# Fitting a nanobody to an ABM domain-containing protein

A phenylalanine on one helix of the target, an ABM domain-containing protein, offers a binder a broad, oily ring to lean on. Nearby, a strand presents backbone groups for hydrogen bonding. All structures and outcomes here are computational predictions, and none comes from an assay.

Target: MTVPVVAIFVSKPGKEETLEQLFRGVIEKTHAEEGCIIYQLNRDSENPRRFVWTEEWESRDLLQKHLQSAHIIHLFSELPKYIETSDVMVLDKLAGGQAK

Starting nanobody: QVQLVESGGGLVQPGGSLRLSCAASGFGDGFFLGRTLGWFRQAPGQGLEAVAAIIGLTGITYYADSVKGRFTISRDNSKNTLYLQMNSLRAEDTAVYYCAATRNILFENIGSIEYWGQGTLVTVSS

Numbering runs sequentially along each chain, without an antibody scheme. Initially, the nanobody's CDR2 loop covers that ring, Phe76, while CDR3 lies along the target strand around Ser86 and CDR1 reaches target Val90. Each design modifies the incumbent, the best so far, and its substitutions carry forward only if it takes over.

## Arg103→Lys/Asn104→Val

Q: In CDR3, Arg103 rests against target Asp87, and Asn104 hydrogen-bonds to target Ser86. What happens with lysine and valine?

A: The design scores far below the incumbent. No reliable binding arrangement emerges. Valine's side chain cannot hydrogen-bond, which may matter, but the two effects cannot be separated.

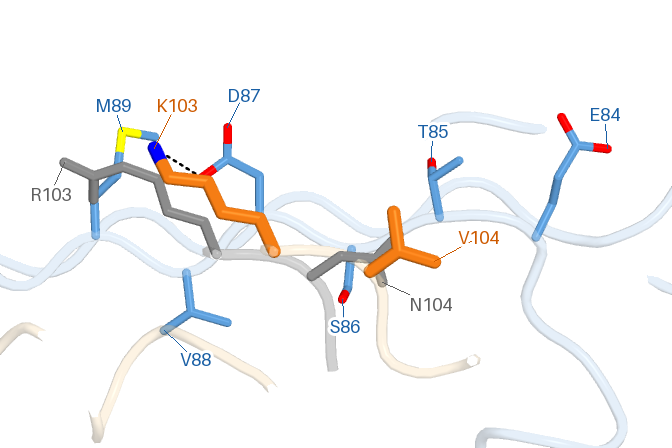
Arg103→Lys/Asn104→Val near target Ser86 and Asp87, with old side chains gray, new ones orange and target residues blue. Dashes in these pictures mark polar contacts in a single prediction; the text counts only contacts that most of the models share.

## Asn109→Ser

Q: Asn109 in CDR3 only grazes target Glu84 and Thr85. How does a shorter serine fare?

A: Predicted binding is weaker. Serine makes no consistent contact with the target, suggesting that asparagine's extra reach is useful.

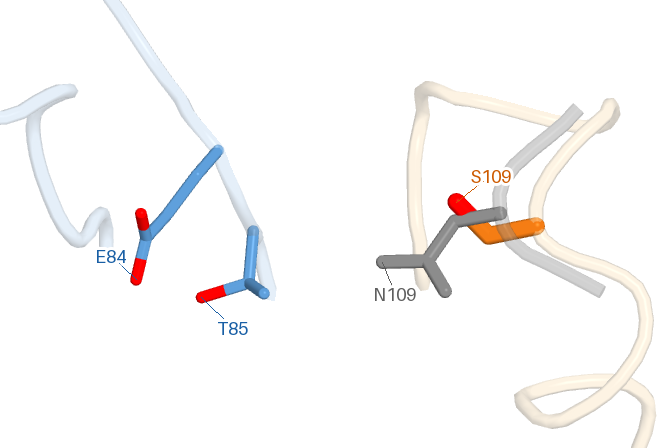
Asn109→Ser beside target Glu84 and Thr85.

## Gly34→Ala

Q: Gly34 in CDR1 hardly meets target Val88. What does adding a methyl group do?

A: This design scores far above the incumbent and replaces it. Ala34 sits against Val88, and binder Asn104 gains a hydrogen bond to target Thr85. The methyl probably fills a small hydrophobic gap and may also steady the loop.

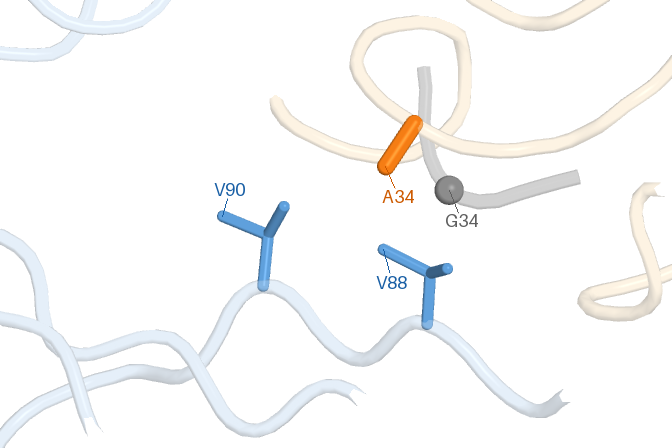
Gly34→Ala with target Val88 and Val90.

## Thr58→Val

Q: Thr58 in CDR2 leans on target Phe76. Does swapping its hydroxyl for a methyl matter?

A: Predicted binding is about the same, so threonine stays. Valine also reaches target Leu67 and Ile73, and binder Arg103 forms a salt bridge with target Asp87, yet these additions bring no clear benefit.

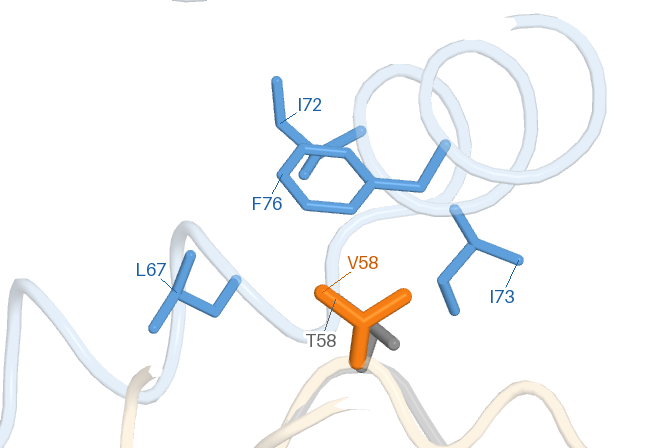
Thr58→Val among target Leu67, Ile73 and Phe76.

## Leu106→Pro

Q: Leu106 in CDR3 lies across target Pro80, Ile83 and Glu84. What if it becomes proline?

A: Predicted binding is much weaker. Proline touches only Ile83. Hydrogen bonds also vanish between binder Arg103 and target Val88, and between binder Asn104 and target Thr85, so proline's constrained backbone probably distorts the loop.

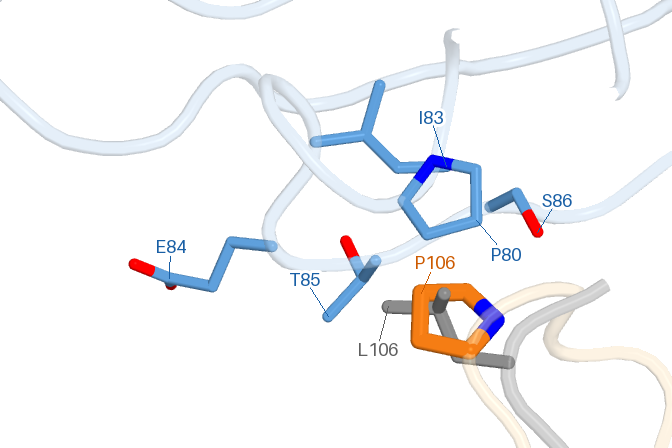
Leu106→Pro near target Pro80, Ile83 and Glu84.

## Ile105→Gln

Q: Ile105 in CDR3 nestles among target Phe76, Leu79 and Ile83. How does polar glutamine compare?

A: It scores far below the incumbent. Glutamine hydrogen-bonds to the Phe76 backbone but leaves Ile83, and the loop loses its bonds to target Thr85 and Val88. Burying an amide among oily groups likely costs more than the new bond repays.

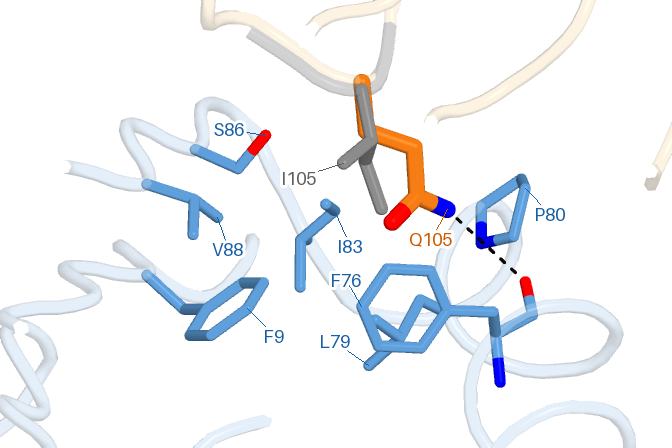
Ile105→Gln among target Phe76, Leu79 and Ile83.

## Ala34→Phe

Q: Ala34 in CDR1 touches target Val88. What follows from an aromatic ring here?

A: The result is much weaker predicted binding. The ring meets target Leu63 and Val90 instead, while binder Leu33 loses Val90 and binder Arg103 loses its backbone bond to Val88. The bulk appears to displace neighboring contacts.

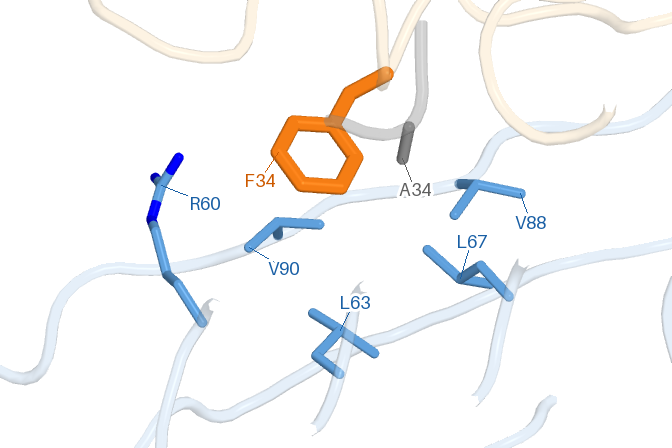
Ala34→Phe with target Leu63, Val88 and Val90.

## Asn104→Asp

Q: Asn104 in CDR3 hydrogen-bonds to target Thr85 and Ser86. How about aspartate, similarly shaped but negatively charged?

A: Predicted binding is stronger, and Asp104 joins the incumbent. It keeps the Ser86 bonds and rests against Thr85, while binder Asn109 gains a hydrogen bond to the backbone of target Glu84. The carboxylate may accept hydrogen bonds better at the same reach.

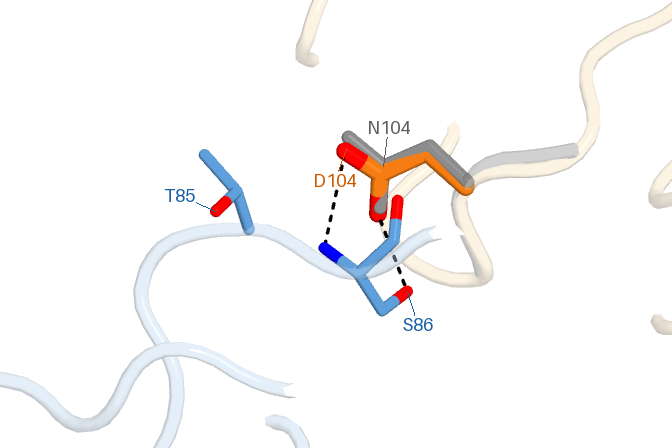
Asn104→Asp beside target Thr85 and Ser86.

## Ile105→Val

Q: Binder Ile105 contacts target Phe76, Leu79 and Ile83. What does trimming one carbon do?

A: The design scores about level with the incumbent, which stays. Valine retains only Phe76 and a backbone hydrogen bond to target Ser86, suggesting that a smaller nonpolar group suffices.

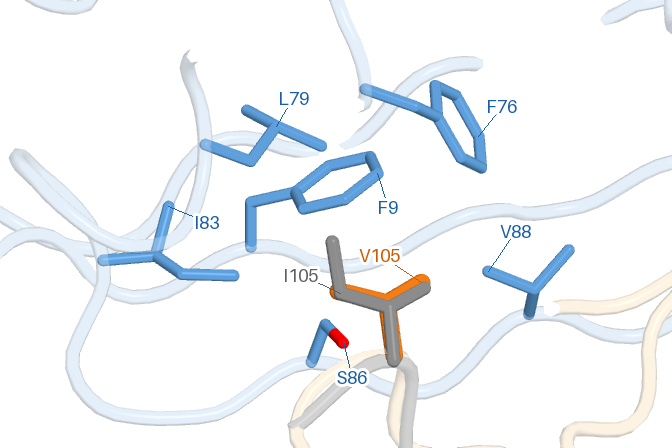
Ile105→Val near target Phe76, Leu79 and Ile83.

## Arg103→Tyr

Q: Binder Arg103 now lies along target Asp87, Val88 and Met89, forming a salt bridge with Asp87. What happens with tyrosine?

A: This design scores far below the incumbent. Tyrosine preserves the backbone bond to Val88 but loses the packing there and the salt bridge, and binder Leu33 leaves target Leu67. A flexible, positive side chain probably suits this stretch better than a rigid, neutral ring.

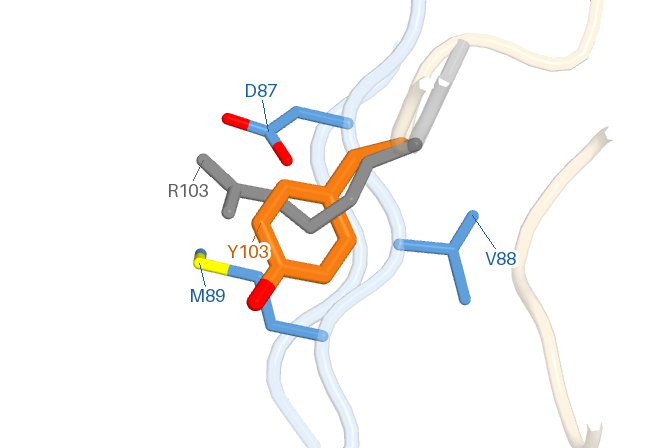
Arg103→Tyr along target Asp87, Val88 and Met89.

## Leu106→Ile

Q: Binder Leu106 covers target Pro80, Ile83 and Glu84. Does its isomer behave differently?

A: Predicted binding barely changes, and leucine remains. Isoleucine holds Pro80 and Ile83, so packing against Glu84 seems dispensable.

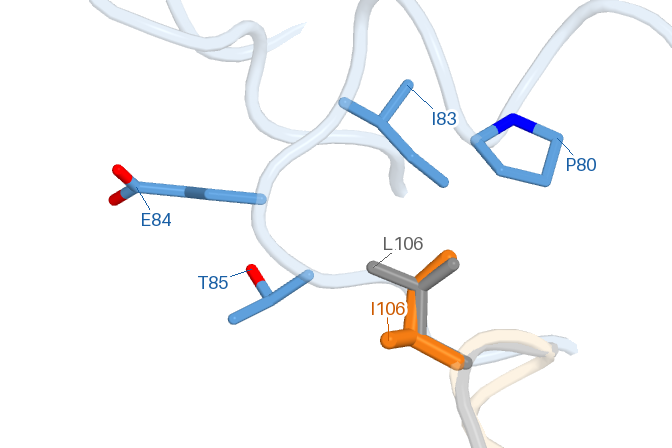
Leu106→Ile with target Pro80, Ile83 and Glu84.

## Ile105→Met

Q: Binder Ile105 occupies the patch formed by target Phe76, Leu79 and Ile83. How does a longer methionine fare?

A: It scores about the same and is not kept. Methionine preserves those contacts and adds target Pro80. Nonpolar character apparently matters more here than exact shape.

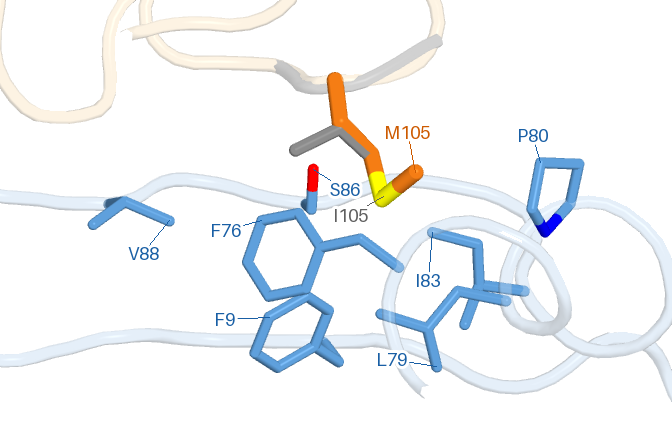
Ile105→Met among target Phe76, Leu79, Pro80 and Ile83.

## Gly30→Gln/Leu106→Phe

Q: Gly30 in CDR1 brushes target Arg60, while binder Leu106 meets target Pro80, Ile83 and Glu84. What do glutamine and phenylalanine do together?

A: Predicted binding is much weaker. Gln30 rests on Arg60 and Phe106 keeps leucine's partners, but binder Asn109 loses its bond to Glu84. These contacts do little to explain so large a drop, and neither substitution can be singled out.

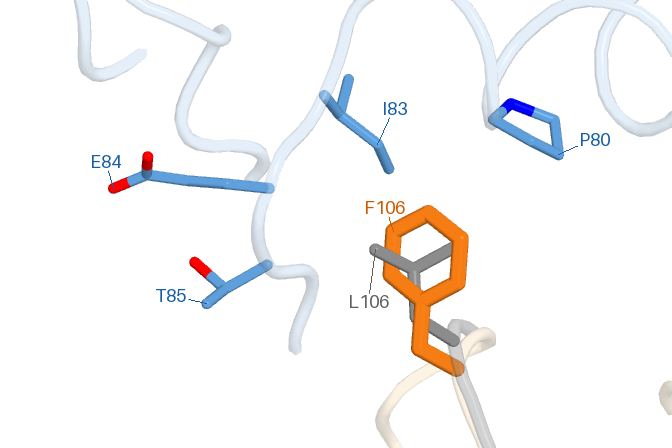
Leu106→Phe near target Pro80, Ile83 and Glu84.

## Asp104→Arg/Leu106→Phe

Q: Binder Asp104 hydrogen-bonds to target Ser86, and binder Leu106 sits by target Pro80 and Ile83. What if they become arginine and phenylalanine?

A: The pair scores far below the incumbent. The nanobody cannot be placed with confidence. Reversing the charge and adding length at 104 could disrupt the Ser86 bonds, though phenylalanine may contribute too.

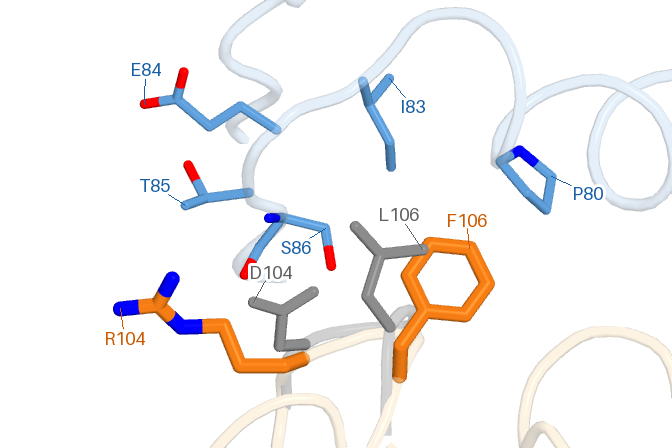
Asp104→Arg/Leu106→Phe with target Pro80, Ile83 and Ser86.

## Leu57→Ala/Thr58→Val

Q: In CDR2, Leu57 touches target Gln64 and Thr58 touches target Phe76. How do alanine and valine compare?

A: Predicted binding is stronger, and both substitutions carry forward. Ala57 meets target Leu67, and its backbone hydrogen-bonds to target Gln68. Val58 spans target Leu67, Ile73 and Phe76. Valine alone made little difference earlier, so shrinking residue 57 may help the loop settle, either by itself or together with valine.

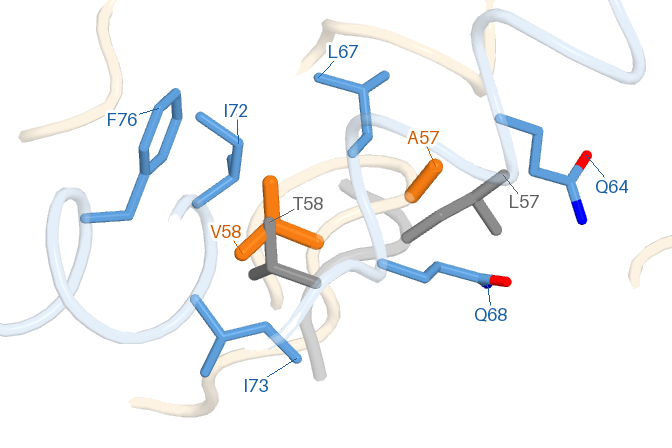
Leu57→Ala/Thr58→Val near target Leu67, Gln68, Ile73 and Phe76.

## Ala34→Val/Leu106→Lys

Q: Binder Ala34 contacts target Val88, and binder Leu106 contacts target Pro80, Ile83 and Glu84. What comes of valine and lysine?

A: The design roughly ties with the incumbent, which stays. Val34 adds target Val90, and binder Tyr62 picks up Pro80. Lys106 hydrogen-bonds to the Ile83 backbone but approaches the like charge of target Lys12. Gains and costs may cancel.

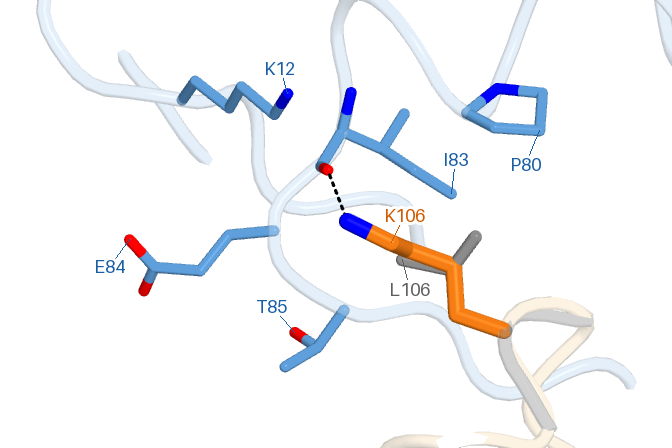
Leu106→Lys with target Lys12, Pro80 and Ile83.

## Asp104→Gln

Q: Binder Asp104 bonds to both the side chain and backbone of target Ser86. What does a longer, neutral glutamine do?

A: Predicted binding becomes much weaker. Only the bond to the Ser86 backbone survives, and binder Arg103 loses its hold on target Val88 and Met89. Since neutral asparagine makes both Ser86 bonds, extra length is the likelier problem.

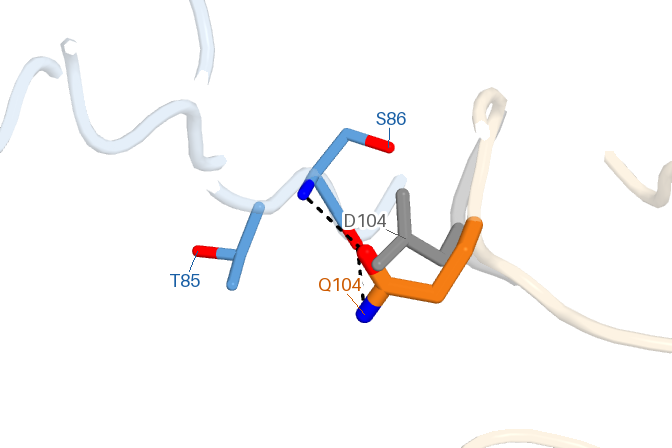
Asp104→Gln beside target Thr85 and Ser86.

## Gly30→Asp/Leu106→Asn

Q: Binder Gly30 skims target Arg60 and Val90, while binder Leu106 rests on target Pro80, Ile83 and Glu84. How do aspartate and asparagine fare?

A: The design scores below the incumbent. Asp30 forms a salt bridge with Arg60 but nears the negative target Asp92, and binder Asp29 stops packing against Arg60. Asn106 merely grazes Glu84. Repulsion, lost packing or both could be responsible.

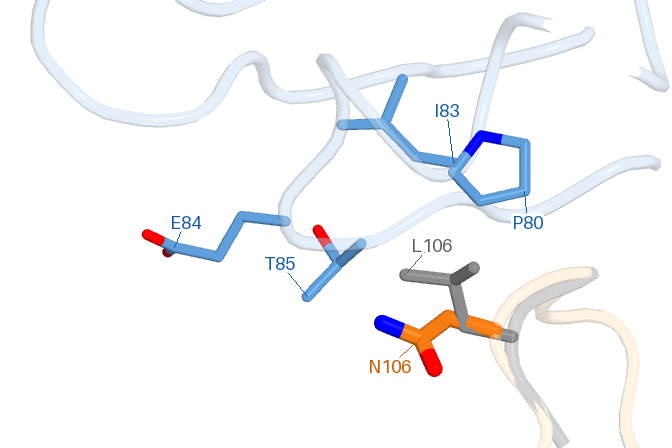
Leu106→Asn near target Pro80, Ile83 and Glu84.

## Asp29→Gln

Q: Asp29 in CDR1 forms a salt bridge with target Arg60. What changes with uncharged glutamine?

A: Predicted binding is essentially unchanged, so aspartate stays. Glutamine still lies against Arg60 and hydrogen-bonds to it, which seems an adequate replacement.

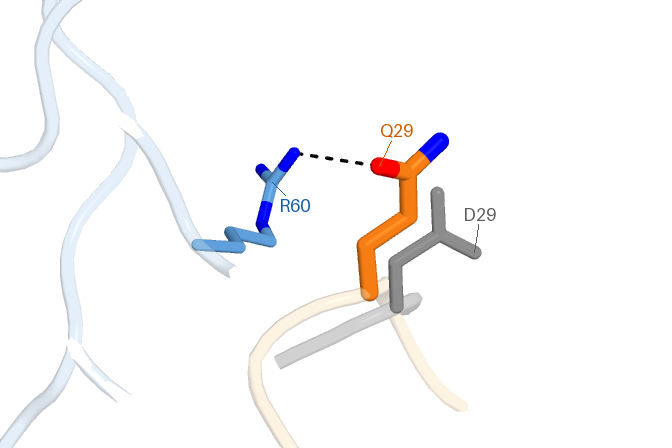
Asp29→Gln beside target Arg60.

## What this target wants

The best design carries Gly34→Ala/Leu57→Ala/Thr58→Val/Asn104→Asp. It scores far above the starting nanobody, and its interface is confidently predicted.

Final nanobody: QVQLVESGGGLVQPGGSLRLSCAASGFGDGFFLARTLGWFRQAPGQGLEAVAAIIGAVGITYYADSVKGRFTISRDNSKNTLYLQMNSLRAEDTAVYYCAATRDILFENIGSIEYWGQGTLVTVSS

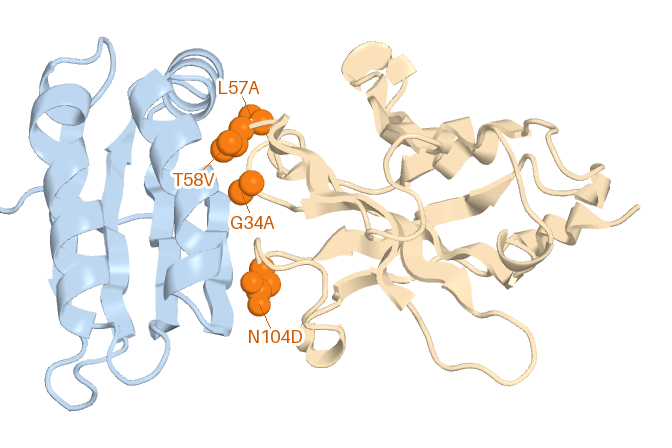
The final complex, with the target pale blue, the binder pale orange and side chains that differ from the start as orange spheres.

Along the target strand, the predictions favor a CDR3 held by well-placed hydrogen bonds. Binder position 104 does best with a short acceptor, preferably aspartate, facing target Ser86. Binder Arg103 pairs its backbone with target Val88, and binder Asn109 reaches the backbone of target Glu84.

Around target Phe76, they favor nonpolar side chains: isoleucine, valine or methionine at binder position 105, and alanine with valine at 57 and 58. Binder position 34 suits a small hydrophobic group against target Val88, while 106 takes leucine or isoleucine. Binder position 29 accepts aspartate or glutamine beside target Arg60.

The predictions disfavor an aromatic ring at binder position 34 or 103, a longer side chain at 104, a polar one at 105, proline at 106 and shortening 109 to serine. New contacts are generally a poor trade when they cost the hydrogen bonds that hold CDR3 to the strand.